# Reshaping a minibinder for the AHL25 PPC domain

The target was the PPC domain of AT-hook motif nuclear-localized protein 25 (AHL25) from Arabidopsis thaliana: PNVLRSHVLEVTSGSDISEAVSTYATRRGCGVCIISGTGAVTNVTIRQPAAPAGGGVITLHGRFDILSLTGTALPPPAPPGAGGLTVYLAGGQGQVVGGNVAGSLIASGPVVLMAASFANAVYDRLPIEEEETPPPRTTGVQQQQPE

The starting design was a 94-residue minibinder: SLGLFLNIWNANDAKGMSLELIRNQVDLVEEKYEEIKKTGQKYVFVKIVIVDDKIDKKLLKELKEKLDVIYAKDLSFDEIVEKIQEIIEKKLSQ

This is the structural model for those sequences.
Amino acid sequence: PNVLRSHVLEVTSGSDISEAVSTYATRRGCGVCIISGTGAVTNVTIRQPAAPAGGGVITLHGRFDILSLTGTALPPPAPPGAGGLTVYLAGGQGQVVGGNVAGSLIASGPVVLMAASFANAVYDRLPIEEEETPPPRTTGVQQQQPE
Amino acid sequence: SLGLFLNIWNANDAKGMSLELIRNQVDLVEEKYEEIKKTGQKYVFVKIVIVDDKIDKKLLKELKEKLDVIYAKDLSFDEIVEKIQEIIEKKLSQ
Repeated sequence: PNVLRSHVLEVTSGSDISEAVSTYATRRGCGVCIISGTGAVTNVTIRQPAAPAGGGVITLHGRFDILSLTGTALPPPAPPGAGGLTVYLAGGQGQVVGGNVAGSLIASGPVVLMAASFANAVYDRLPIEEEETPPPRTTGVQQQQPE
Repeated sequence: SLGLFLNIWNANDAKGMSLELIRNQVDLVEEKYEEIKKTGQKYVFVKIVIVDDKIDKKLLKELKEKLDVIYAKDLSFDEIVEKIQEIIEKKLSQ
């Protein structure tokens, strides 16, 4: 069954959050979705969403408080790009900066993640058990006693 | 086998997380889903935004048109996870 299980995960200061989440998913053999994160980060590399004429990878220097951290990590094998984290950070003057994590995302102090794990397993919508076992015995002949 | 391509955004700062930013993120994941479809492996594509009391009402109205929305007011984390589970199960039954 594809039952989601709740987890509270703490990423220690200095650790890369994206790497920690991916490692966790791989070692548990399950998908992990991050629903919220609290704390601060540094050395943040993101790809900002933009119109086709913009959007690129930038690195934010300094320490930023997390406003939103969400995403998914899938255990191997997974299609390239099927997972990833999105982060939005408090910038100066009340501005928000963020995007898809495209490189480092280092915890600056402990970062607490609220997460749910899920199996990336095959959903069973095919085992059509057509009750082939109900044997209406219309036969004539039973098992003979062999000798 | 059937995978799960689950994408969640938490839109808890309407002043700093404009509808345009969220809309652009949605466009990016939709492009990724088109690439995943080319691999031949089938995935259920689920897009969810979690909102709270601070969300701009115009943003909420537009998000409801494009995404599955979870209103988190007065919900525990476990209750939010249950809502996500319900959305996934509904998508699978279609």

The site spanned several of the target's strands and their neighboring loops. It offered nonpolar side chains such as Leu4, Cys33, Ile35 and Met114, an accessible stretch of backbone from Ser68 to Thr72, the ring of Tyr88, and loops carrying Pro49 and Pro79. The binder met it mainly with its first strand and its first and third helices.

All structures and outcomes here reflect a prediction model's reading of the interface, and none was measured. A script made each variant from the best design so far, called the template.

## 1. Position 74

Replacing aspartate 74 with asparagine left predicted affinity about the same, and the template was kept. This binder loop residue made no lasting contact with the target in either form, which probably explains why removing its charge mattered little.

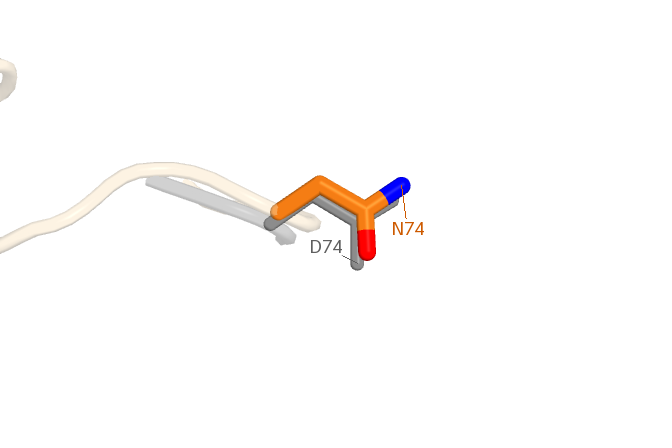
Aspartate 74 (gray) to asparagine (orange), with no target residue (blue in other close-ups) near enough to draw. Dashes in these pictures mark polar contacts in a single prediction; the text counts only contacts that most of the models share.

## 2. Position 28

Leucine 28 to tyrosine came out ahead in the prediction and became the template. From the binder's first helix, leucine had only grazed the target's Asn100, whereas tyrosine rested against it. The longer, flat side chain plausibly closed a gap, and its hydroxyl suits a partly polar surface.

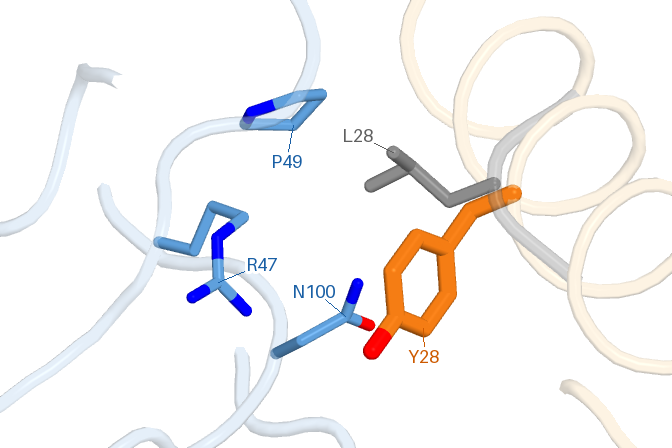
Leucine 28 to tyrosine, with the target's Arg47, Pro49 and Asn100.

## 3. Positions 14 and 16

Alanine 14 to phenylalanine, together with glycine 16 to isoleucine, was predicted to bind worse and was dropped. Both sat in a binder loop. Phe14 lay against the target's Leu67, Ser68 and Tyr88, where alanine had merely brushed the first two. Ile16, like glycine, hardly reached the target's Val96.

Meanwhile, binder Asn10 lost its backbone hydrogen bond to the target's Ser68. Added bulk or the loss of a flexible glycine may have strained the loop.

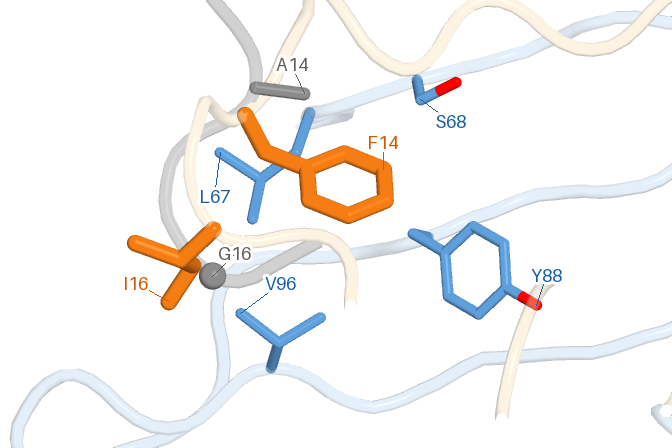
Alanine 14 to phenylalanine and glycine 16 to isoleucine, with the target's Leu67, Ser68, Tyr88 and Val96.

## 4. Positions 17 and 85

With methionine 17 to isoleucine and glutamine 85 to serine, predicted affinity rose slightly, and both replacements entered the template. In the binder loop, methionine had leaned only on the target's Tyr88, while branched isoleucine also met Leu67 and Ser68. In the third helix, serine gave up glutamine's packing and hydrogen bond with the target's Leu4. A snugger loop may have outweighed that loss, though the effects could not be separated.

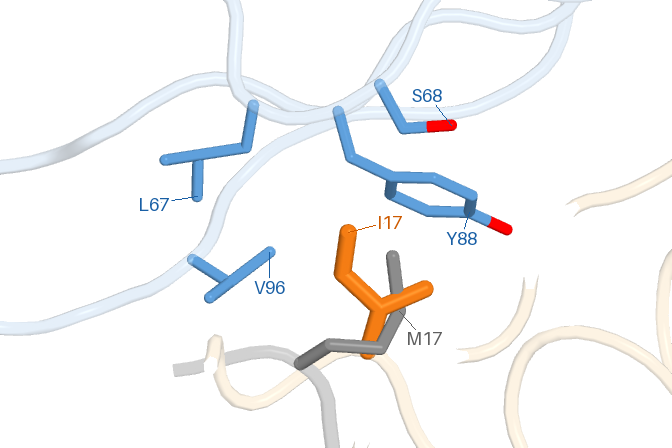
Methionine 17 to isoleucine, with the target's Leu67, Ser68, Tyr88 and Val96.

## 5. Positions 17 and 80

Changing isoleucine 17 to methionine and isoleucine 80 to leucine made binding less likely, by the model, so the template stood. Met17 again engaged only the target's Tyr88. Position 80, in the third helix, stayed at the fringe of the target's Ile35. This fitted a preference for isoleucine at 17, although Leu80 may have contributed.

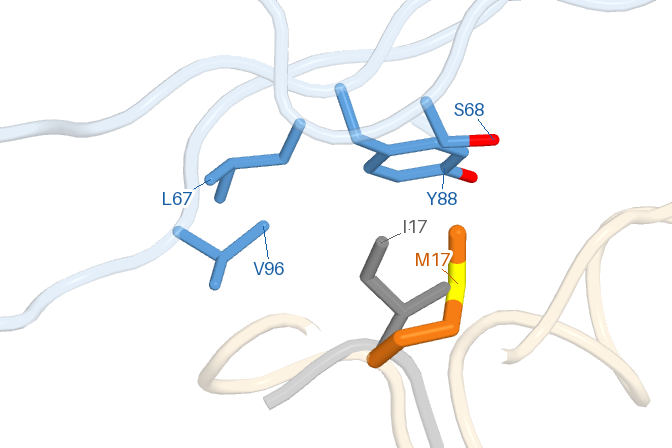
Isoleucine 17 to methionine, with the target's Leu67, Ser68, Tyr88 and Val96.

## 6. Positions 10 and 54

Asparagine 10 to leucine plus lysine 54 to asparagine finished about level in the prediction and was not adopted. On the binder's first strand, leucine could not supply asparagine's hydrogen bond to the backbone of the target's Ile35. Loop position 54 remained out of contact. Binder Ser1 gained hydrogen bonds while the first helix lost packing, so gains and losses may have cancelled.

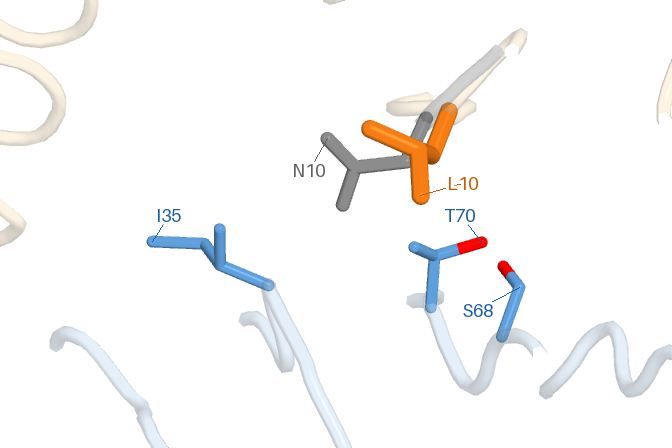
Asparagine 10 to leucine, with the target's Ile35, Ser68 and Thr70.

## 7. Positions 21 and 41

Predicted affinity hardly moved with leucine 21 to tryptophan and glutamine 41 to lysine, and neither was kept. In the first helix, tryptophan extended leucine's contact with the target's Tyr88 to Pro49 and Thr86. Lys41, in a loop, just skimmed the target's Pro77. The binder also settled differently, and its Ile17 lost the target's Leu67, suggesting that the larger ring traded some contacts for others.

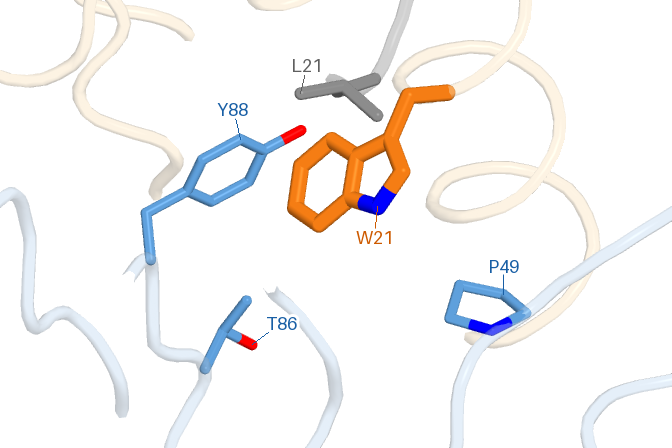
Leucine 21 to tryptophan, with the target's Pro49, Thr86 and Tyr88.

## 8. Positions 24 and 36

The variant combining asparagine 24 to histidine with isoleucine 36 to leucine was predicted to bind better and became the template. Both lay in the first helix. Histidine met the target's Ala50, where asparagine had met Pro49. Leucine kept isoleucine's contact with the target's Pro79 and added Ala82. Binder Gln25 also gained a hydrogen bond to the target's Tyr88.

The helix seemed to fit these small nonpolar loop residues more closely, but neither replacement could be credited alone.

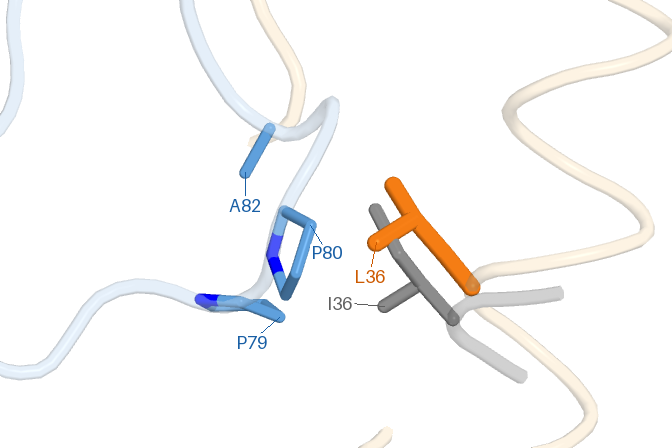
Isoleucine 36 to leucine, with the target's Pro79, Pro80 and Ala82.

## 9. Positions 28 and 77

Tyrosine 28 to tryptophan with phenylalanine 77 to methionine came out far behind in the prediction and was discarded. Tyr28 by now covered the target's Arg47, Pro49 and Asn100, but tryptophan retained only Asn100. In the third helix, Phe77 had nestled among the target's Ser6, Ile35, Met114 and Ala115, of which methionine kept Ile35 and Met114. An oversized ring at 28, a flexible chain at 77, or both may have spoiled the fit.

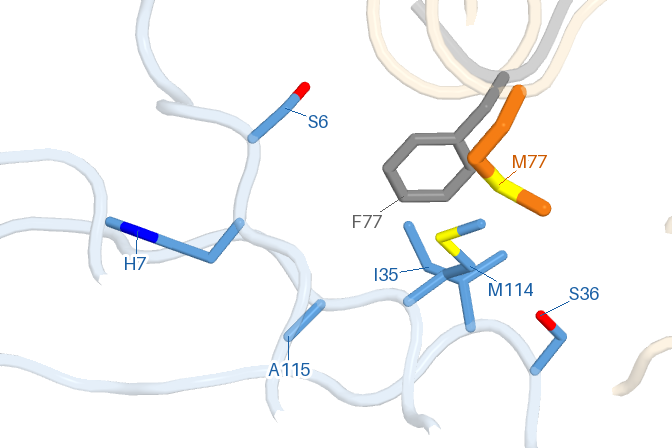
Phenylalanine 77 to methionine, with target residues including Ser6, Ile35, Met114 and Ala115.

## 10. Position 43

On changing tyrosine 43 to leucine, predicted affinity fell, so tyrosine stayed. From the binder's second strand, its ring had lain against the target's Pro79, while leucine found no consistent partner. Binder Leu36 also lost that proline, and new contacts to it from binder Thr39 and Gln41 apparently did not compensate. Aromatic rings stack well on proline, a likely reason for the preference.

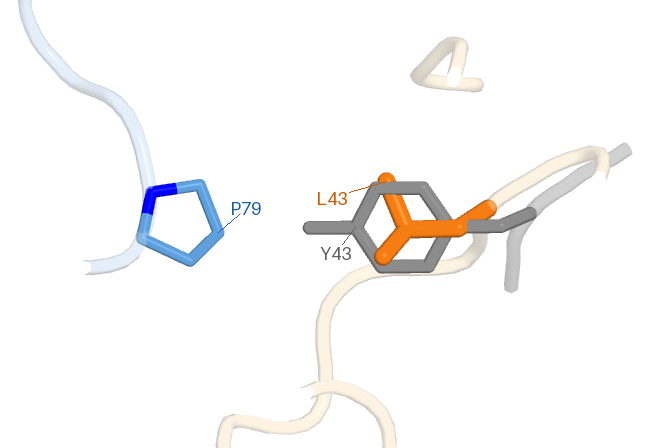
Tyrosine 43 to leucine, with the target's Pro79.

## 11. Positions 32 and 77

Lysine 32 to tyrosine and phenylalanine 77 to tyrosine gave a variant far less likely to bind, by the model, and the template was retained. In the first helix, lysine had scarcely reached the target's Gly81. Tyr32 pressed against Gly81 and Ala82 and hydrogen-bonded to their backbone. Tyr77 kept phenylalanine's partners, adding the target's Pro146 and hydrogen bonds to the backbone of His7 and Ala115.

However, the binder moved, and its Phe5, Trp9 and Ile17 lost contacts. Accommodating either tyrosine may have disturbed the wider interface.

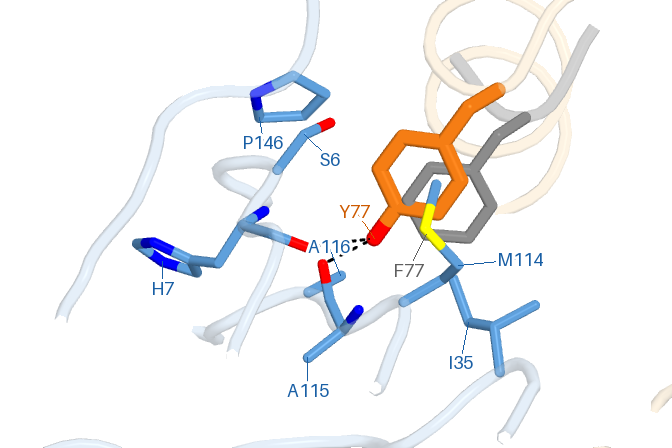
Phenylalanine 77 to tyrosine, with target residues including His7, Ile35, Met114 and Ala115.

## 12. Positions 85 and 89

With serine 85 to isoleucine and glutamate 89 to methionine, predicted affinity fell sharply, and neither was carried forward. In the template, both third-helix residues hydrogen-bonded to the backbone of the target's Asn2. Isoleucine instead leaned on the target's Leu4, and methionine kept only glutamate's contact with Pro1. Nonpolar side chains cannot replace those bonds, which may explain the drop.

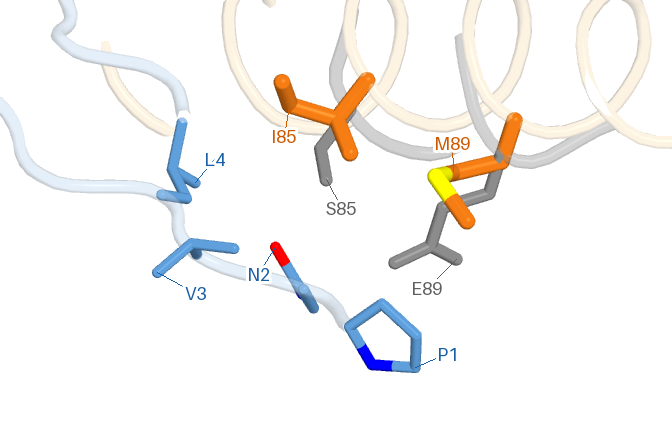
Serine 85 to isoleucine and glutamate 89 to methionine, with the target's Pro1, Asn2, Val3 and Leu4.

## 13. Position 8

Isoleucine 8 to valine was predicted to bind far worse and was set aside. This first-strand residue kept its contact with the target's Cys33 and its backbone hydrogen bond to Thr70, and even added Ile35, so the local contacts did not explain the result. Binder Trp9, Ile17 and Ile84 lost packing, hinting that the missing carbon affected how the whole binder sat.

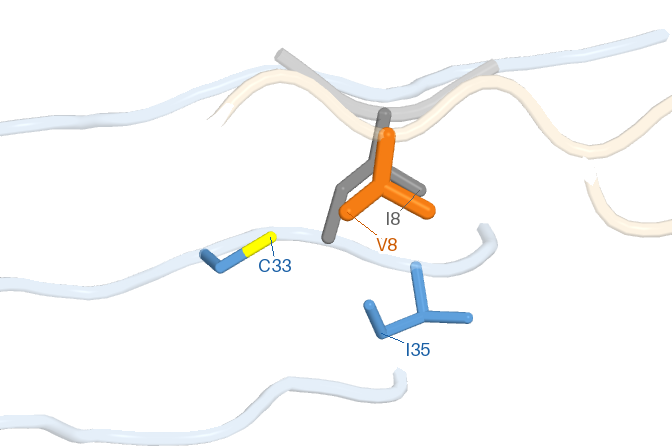
Isoleucine 8 to valine, with the target's Cys33 and Ile35.

## 14. Positions 17 and 92

Isoleucine 17 to phenylalanine with leucine 92 to asparagine came out far behind in the prediction, leaving the template unchanged. Phe17 held the target's Ser68 and Tyr88 but, like methionine, missed Leu67. Position 92, late in the third helix, had only glancing contact with the target's Asn2 either way. The ring may have fitted poorly, or asparagine, a weak helix former, may have unsettled the binder.

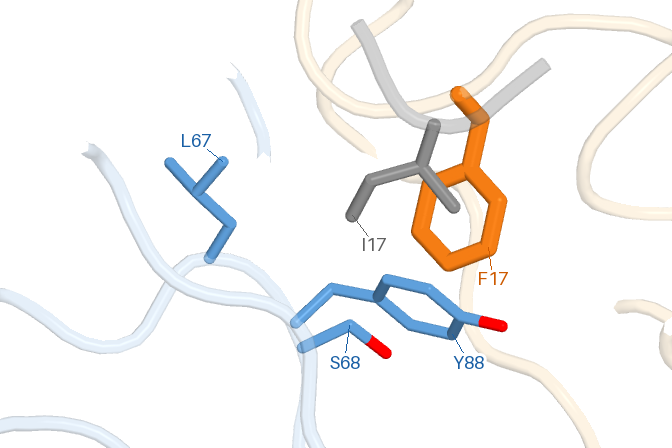
Isoleucine 17 to phenylalanine, with the target's Leu67, Ser68 and Tyr88.

## What the target wants

The best design was variant 8, carrying Ile17, His24, Tyr28, Leu36 and Ser85. It was predicted to bind far better than the start, with a confidently modelled interface.

Its sequence: SLGLFLNIWNANDAKGISLELIRHQVDYVEEKYEELKKTGQKYVFVKIVIVDDKIDKKLLKELKEKLDVIYAKDLSFDEIVEKISEIIEKKLSQ

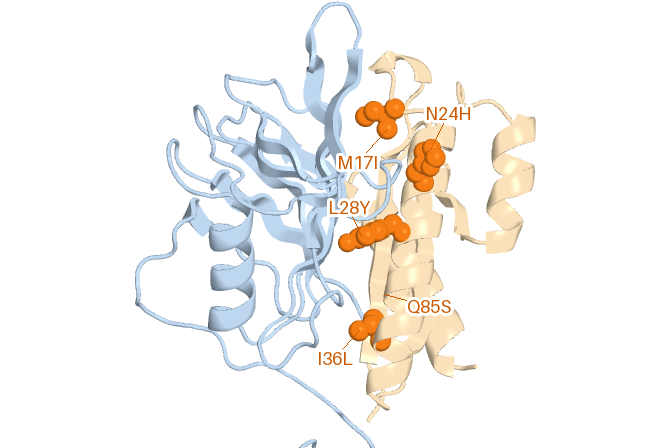
The final complex, with the target pale blue, the binder pale orange and side chains that differ from the start as orange spheres.

The predictions favored a first strand that hydrogen-bonded through its backbone to the target's Thr70 and Thr72, with isoleucine rather than valine at position 8. Single replacements also supported tyrosine at 28, beside the target's Asn100, and at 43, against its Pro79.

Paired replacements gave less certain support to isoleucine at 17 by the target's Leu67 and Tyr88, and to histidine at 24 and leucine at 36 against its loops. In the third helix, they pointed to phenylalanine at 77 over the target's Ile35 and Met114, and polar side chains at 85 and 89 for its N-terminal backbone.

The predictions argued against trimming well-seated side chains, crowding the loop at binder positions 14 to 17, or making 85 and 89 both nonpolar. Extra local contacts tended not to help when they came with losses elsewhere on the interface.